Design review of a nanobody against an Infirmifilum sensory transduction regulator

The site on this sensory transduction regulator from Infirmifilum posed a problem of mixed chemistry. Its strands presented a broad, largely hydrophobic face, interrupted by polar groups and bordered by acidic residues. A binder had to cover the greasy surface without leaving those polar groups buried and unpaired.

Target sequence, possibly one domain of the protein: MSGCQPEEVARRLSLELESKGYSNVISEDAKTIILYWCGGLCPTLLVRVEEEGVRVLIPLIFQEADIEQIRGVLEGFTPKPTSLEVIRVDGSLVGLEVNYAPKSCPELDYIEGVIDGVKELVSILRSEGRSLPLEADIIV

Starting nanobody sequence: QVQLQESGGGLVQPGGSLRLSCAASGSIFRIYDMGWYRQPPGKQREWVATIFLGGLTYYADSVKGRFAISRDNAKNTVYLQMNDLKPEDTAVYYCNAGTRSEVSWGQGTQVTVSS

Computed backbone of the complex, before any changes:
Amino acid sequence: MSGCQPEEVARRLSLELESKGYSNVISEDAKTIILYWCGGLCPTLLVRVEEEGVRVLIPLIFQEADIEQIRGVLEGFTPKPTSLEVIRVDGSLVGLEVNYAPKSCPELDYIEGVIDGVKELVSILRSEGRSLPLEADIIV
Amino acid sequence: QVQLQESGGGLVQPGGSLRLSCAASGSIFRIYDMGWYRQPPGKQREWVATIFLGGLTYYADSVKGRFAISRDNAKNTVYLQMNDLKPEDTAVYYCNAGTRSEVSWGQGTQVTVSS
Repeated sequence: MSGCQPEEVARRLSLELESKGYSNVISEDAKTIILYWCGGLCPTLLVRVEEEGVRVLIPLIFQEADIEQIRGVLEGFTPKPTSLEVIRVDGSLVGLEVNYAPKSCPELDYIEGVIDGVKELVSILRSEGRSLPLEADIIV
Repeated sequence: QVQLQESGGGLVQPGGSLRLSCAASGSIFRIYDMGWYRQPPGKQREWVATIFLGGLTYYADSVKGRFAISRDNAKNTVYLQMNDLKPEDTAVYYCNAGTRSEVSWGQGTQVTVSS
């Protein structure tokens, strides 16, 4: 992201996301947005704005056999990931770190495109009976 | 209704330690992720740390290496171990479930770092 100040981009995105109804909390250094992108049965996203691009943590529990489907889903959206890394804890797959390389300072519509990909991924995994807890057990 | 109860705050000297607790009560549920947040005097609430189901942890840069988040799923409790405390860590500390945009912020627990 040539010519972009990550903390200024993140502060602007945080305000714009809030105005669109995406509640979020930003870190002290303004480089990390904790994003509540949906009103229910959805994982929280960590969106990091860095000099090299945008990094998104998607916490999901999935199987090795799912990896290529997950990649294919995300690559079907704009923006497309530049890389995708699976996260393991004690042998279990518990998340994805997804990198994006915007050519200019990312605007709200860039992040909304990322959210659209995550939304579809969550929808597919749920329809196959996989791995997300029901939000009703958490919400009163 | 799920209730979140913070505890463990207090007054501590610089360089000291505190351990905060966040107990979830109410209906049976799985905590998918839990986060700690803080509001310093006269400033906006800011993110401190998150722990996800499965043990994955993330920290704000200002607290990395000094704070450690952990969870006890059997007790539905999340902890924040705060070491090497500094005056700038003075704040009301809140816990929150990561999926809850309308989750009421509790009263929090005051942490004051002062000589």

Residues are numbered sequentially along each chain, not by an antibody scheme. All structures and effects described here came from computational prediction, and none was measured.

In the starting model, the binder's Phe52, Leu56 and Tyr58 in CDR2 covered the hydrophobic face, while framework Trp47 lay against the target's Ile34 and Leu46. Asp33 in CDR1 hydrogen bonded to the target's Thr44.

Step 1. Changing serine 27 to arginine and arginine 30 to serine, both in CDR1, raised predicted binding. Ser27 had made no lasting contact, whereas Arg27 formed a salt bridge with the target's Asp137. Arg30 had only grazed the target, but Ser30 rested against its Glu135 and made a backbone hydrogen bond with Ala136. The binder's Gly26 and Ile28 also paired with the backbone of the target's Val140 and Ile138. Moving the positive charge may have helped the loop align with this acidic tail, though neither edit was tested alone. Both entered the working design.

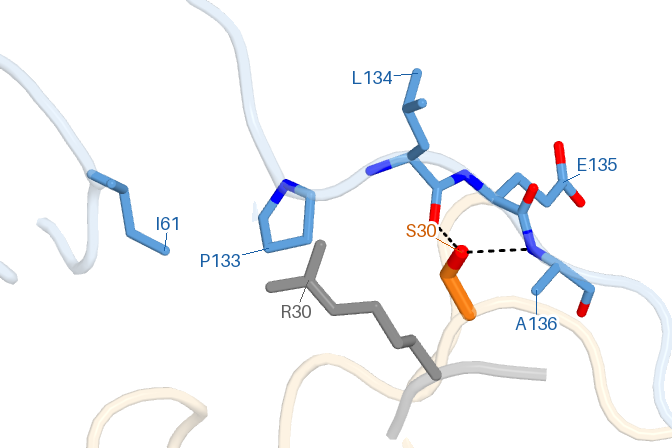
Arginine 30 to serine near the target's Glu135 and Ala136, with the old side chain gray, the new one orange and target residues blue. Here and below, any dashes link polar atoms that lie close in one sampled model; the description keeps to bonds found in a majority of the models.

Step 2. Introducing phenylalanine 29 to serine in CDR1 and glycine 54 to glutamine in CDR2 increased the expected affinity. Position 29 traded contact with the target's Asp137 for Ile138. Gly54 had scarcely reached the target's Val89 and Val94, while Gln54 lay against Ile61 and Val94. The binder's Tyr32 picked up the target's Leu134, but the new backbone bonds from Gly26 and Ile28 disappeared. The step could not apportion credit, and both edits were kept.

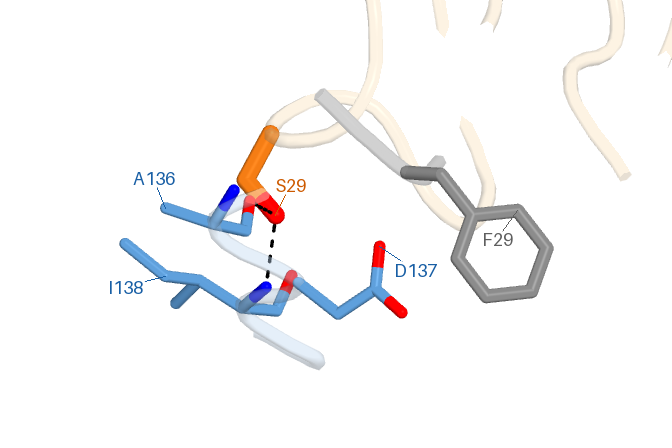
Phenylalanine 29 to serine beside the target's Asp137 and Ile138, with the old binder laid onto the new pose.

Step 3. After aspartate 33 to alanine in CDR1, the modelled interface was much less stable. Asp33 had hydrogen bonded to both the side chain and the backbone of the target's Thr44, which a methyl group cannot do. The variant could not be placed reliably on the target, suggesting that the aspartate helped locate the whole binder. The edit was dropped.

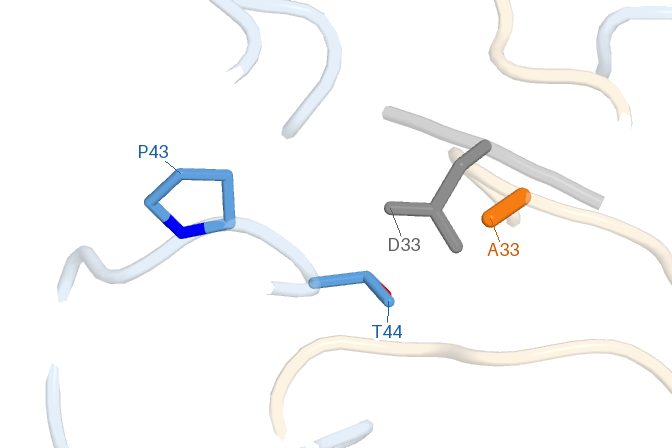
Aspartate 33 to alanine, with the target's Pro43 and Thr44.

Step 4. The computed verdict on glycine 98 to asparagine in CDR3 was improved binding. Gly98 had no persistent partner. Asn98 hydrogen bonded to the target's Thr44 and to the backbone of its Tyr36, although the binder's Tyr37 lost contact with that tyrosine. A short amide, able to donate and accept hydrogen bonds, seemed well suited to this polar patch. The edit joined the working design.

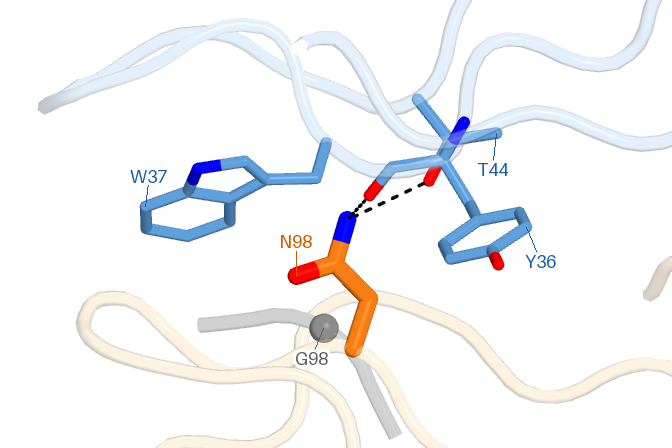
Glycine 98 to asparagine among the target's Tyr36, Trp37 and Thr44.

Step 5. With isoleucine 31 to tryptophan in CDR1 and threonine 50 to proline in CDR2, predicted binding fell sharply. Both old residues had made only glancing contacts. Trp31 now met the target's Leu132 and Pro133, and Pro50 met Ile34, but the pose shifted. Despite gains along the target's tail, the binder's Trp47 lost its backbone bond to Ile26 and its contact with Leu46, and its Asp61 lost a salt bridge to Arg48. Either the bulky ring or a proline within a strand could have displaced the framework. Neither edit was kept.

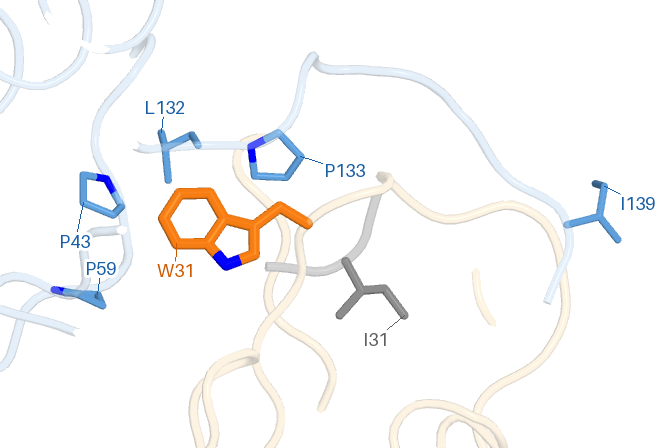
Isoleucine 31 to tryptophan near the target's Leu132, Pro133 and Ile139.

Step 6. Putting phenylalanine 52 to isoleucine into CDR2 greatly lowered the expected affinity. The ring had spanned the target's Thr44, Leu46, Leu57 and Pro59, and isoleucine reached only Pro59. The binder's Arg38 also lost its salt bridge with the target's Glu28, and new contacts from Tyr32 and Tyr37 did not compensate. This patch probably needed a broad, flat side chain as well as a hydrophobic one. Phe52 stayed.

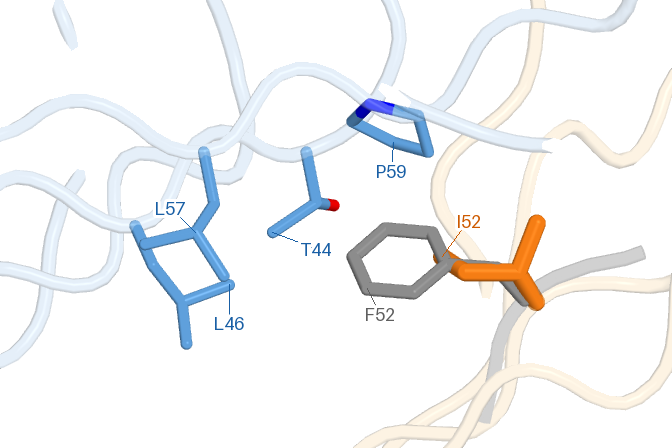
Phenylalanine 52 to isoleucine over the target's Thr44, Leu46, Leu57 and Pro59.

Step 7. The interface after aspartate 33 to histidine was predicted to be far less stable. His33 still hydrogen bonded to the target's Thr44 and also pressed against it, while the binder's Phe52 lost the target's Leu57. A hydrogen bond alone was apparently not enough, and the aspartate's shape or charge may have mattered too. The edit was discarded.

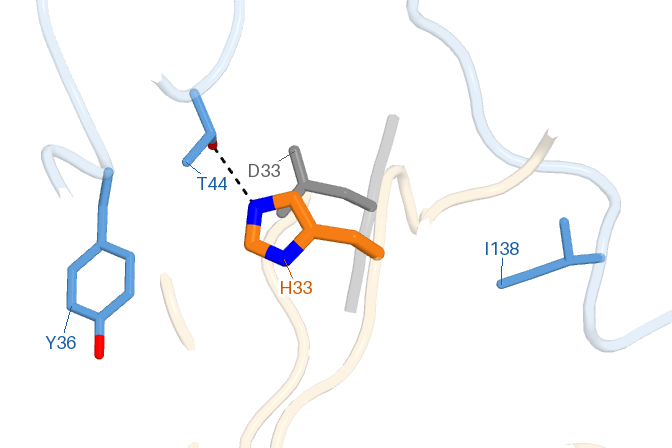
Aspartate 33 to histidine, with the target's Tyr36, Thr44 and Ile138.

Step 8. For leucine 56 to glycine in CDR2 with valine 103 to isoleucine in CDR3, the modelled verdict was worse binding. Leu56 had covered the target's Val89 and Val94, whereas glycine merely brushed Val89. Ile103 kept the target's Tyr36 but lost Trp37, and the binder's Phe52 again lost Leu57. Reduced hydrophobic coverage was a likely cause, though the two edits could not be separated. Both were set aside.

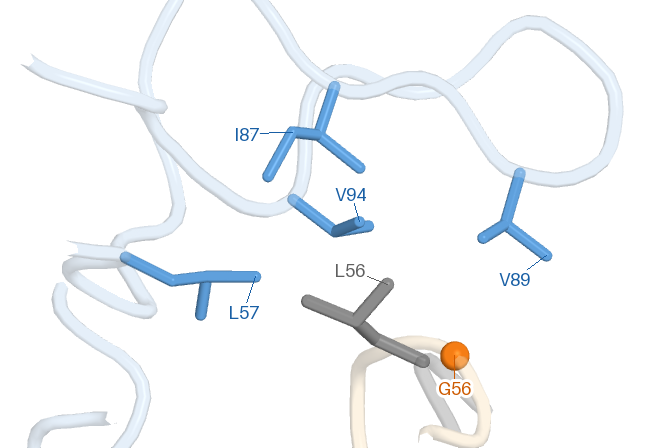
Leucine 56 to glycine facing the target's Leu57, Ile87, Val89 and Val94.

Step 9. Glutamine 54 to tryptophan left predicted binding about where it was. Trp54 retained the target's Ile61 and Val94, added Pro59 and Pro133, and hydrogen bonded to the backbone of Val94. The binder's Asp33, Asn98 and Arg100 gained bonds to the target's backbone, while its Arg38 lost the salt bridge to Glu28. The richer contacts did not account for the flat result. The working design kept Gln54.

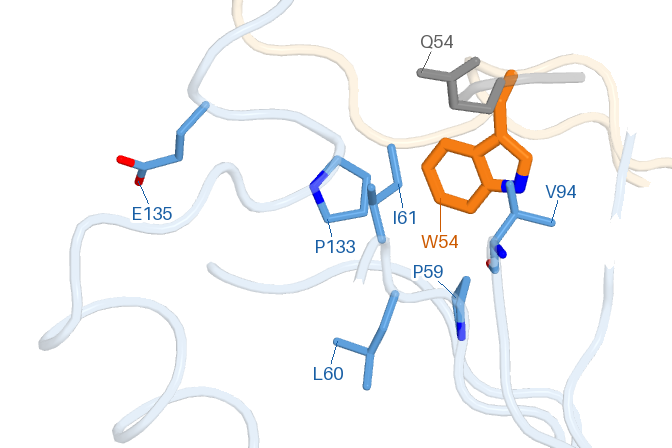
Glutamine 54 to tryptophan among the target's Pro59, Ile61, Val94 and Pro133.

Step 10. Returning glutamine 54 to glycine roughly preserved the expected affinity. Firm contact with the target's Ile61 and Val94 became faint, and the binder's Arg38 again lost its salt bridge. Since glycine, glutamine and tryptophan fared alike, position 54 appeared to contribute little. This hinted that Ser29 had mattered more in step 2, although Asn98 had been added since. Gln54 remained.

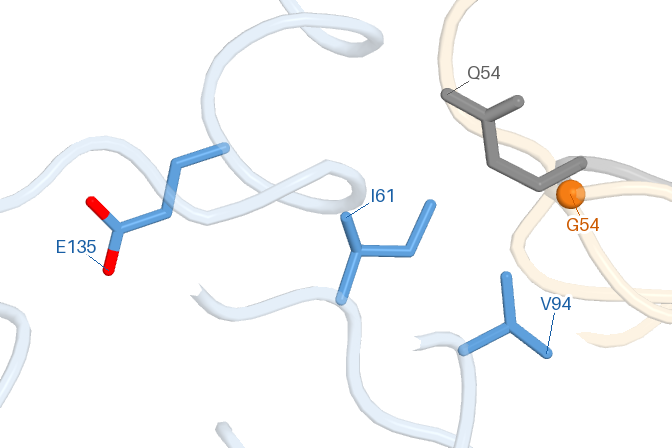
Glutamine 54 to glycine beside the target's Ile61, Val94 and Glu135.

Step 11. After aspartate 33 to glycine and, in CDR3, serine 101 to histidine, the computed interface was considerably less stable. Gly33 lost the bond to the target's Thr44, while His101, like the serine, only skimmed Trp37. The binder's Tyr32, Leu53 and Arg100 found new partners, but its Trp47 lost the backbone bond to Ile26 and its Asp61 the salt bridge to Arg48. Earlier steps made the missing aspartate the likelier cause, though His101 was never tested alone. Neither edit was retained.

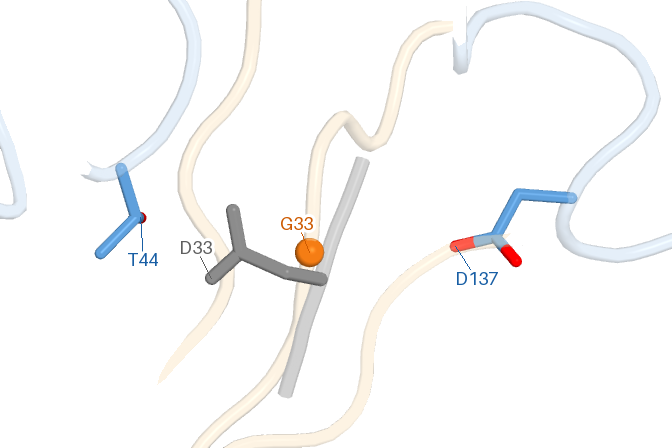
Aspartate 33 to glycine, with the target's Thr44 and Asp137.

Step 12. The prediction for phenylalanine 52 to leucine with asparagine 98 to tyrosine was much worse binding. No dependable pose emerged, so new contacts could not be read. The pair removed both the ring over the target's Leu46 and Leu57 and the amide linking its Tyr36 and Thr44, and either loss might have sufficed. The working design was unchanged.

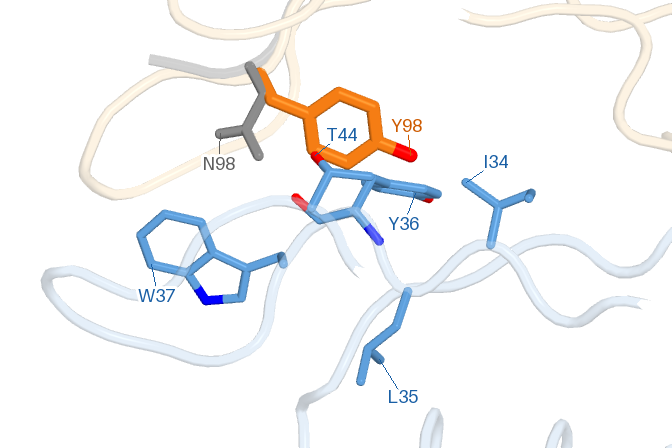
Asparagine 98 to tyrosine near the target's Tyr36, Trp37 and Thr44, with the variant laid onto the earlier design's pose.

Step 13. With asparagine 96 to methionine and asparagine 98 to tyrosine, both in CDR3, predicted binding dropped steeply. Met96 settled against the target's Tyr36, which Asn96 had hardly reached. Tyr98 gave up the bonds to the target's Tyr36 and Thr44, instead bonding to the backbone of Cys42 and resting on Pro43. Tyrosine may have been too long for the asparagine's role, but it was only tried alongside other edits. Both changes were dropped.

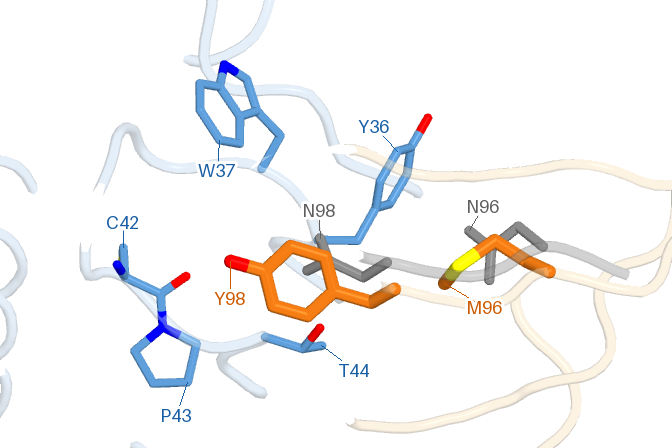
Asparagine 98 to tyrosine and asparagine 96 to methionine, with the target's Tyr36, Cys42, Pro43 and Thr44.

Step 14. Introducing aspartate 33 to threonine cut the expected affinity severely. Thr33 touched the target's Thr44 without hydrogen bonding to it. The binder's Tyr37 regained Tyr36, but its Trp47 lost the target's Ile26 and Thr32, and its Glu46 lost contact with Glu28. A small polar group seemingly could not replace the carboxylate's reach and charge. Asp33 stayed.

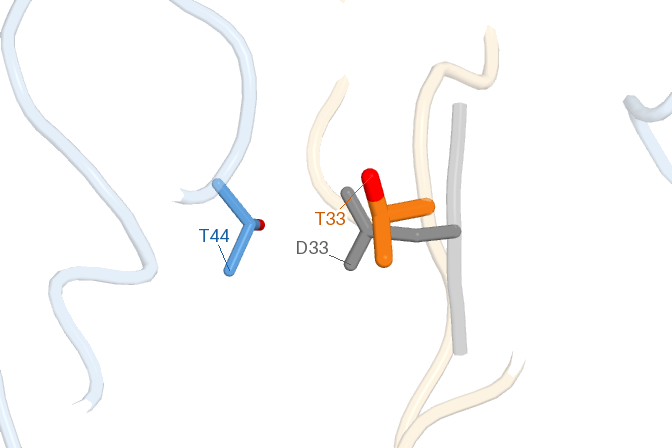
Aspartate 33 to threonine next to the target's Thr44.

Step 15. Aspartate 33 to alanine, now tried with Asn98 present, gave a far less stable predicted interface. The bond to the target's Thr44 was removed, and again no trustworthy pose was found. Asn98 had bonded to the same threonine but apparently could not substitute for the aspartate. The edit was not kept.

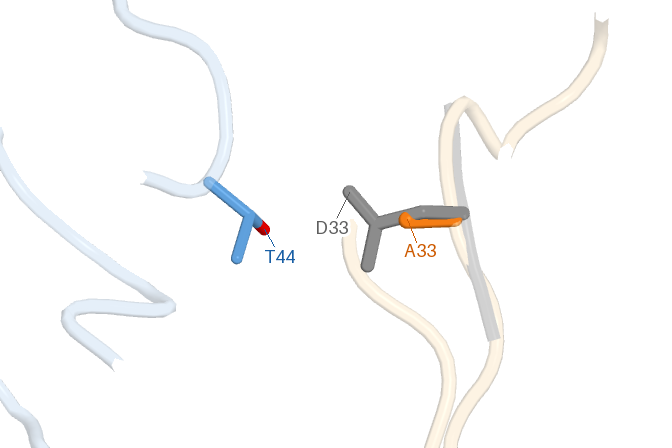
Aspartate 33 to alanine by the target's Thr44, with the variant laid onto the earlier design's pose.

The best design overall was the one from step 4, carrying Arg27, Ser29, Ser30, Gln54 and Asn98. It was predicted to bind far better than the start, with a confidently modelled interface.

Final sequence: QVQLQESGGGLVQPGGSLRLSCAASGRISSIYDMGWYRQPPGKQREWVATIFLQGLTYYADSVKGRFAISRDNAKNTVYLQMNDLKPEDTAVYYCNANTRSEVSWGQGTQVTVSS

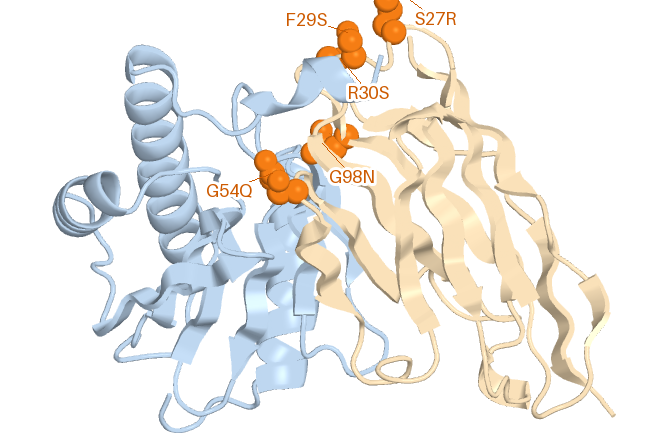
The whole final complex, with the target pale blue, the binder pale orange and side chains that differ from the start as orange spheres.

The predictions favored a binder that paired short polar side chains with broad hydrophobic cover. Around the target's Thr44 and the backbone of its Tyr36, they favored aspartate at binder position 33 and asparagine at 98. Over the target's Leu46, Leu57 and Pro59, they favored an aromatic ring at 52, flanked by Tyr58 and probably a hydrophobic side chain at 56. The binder's Trp47 and Asp61 were never edited, but their bonds to the target's Ile26 and Arg48 looked worth preserving. Position 54 tolerated very different sizes. The CDR1 edits came with predicted gains, although their contacts with the target's tail were not prominent in the final model. The changes to avoid were replacing Asp33, shrinking Phe52 and, less certainly, placing tyrosine at 98 or combining Trp31 with Pro50.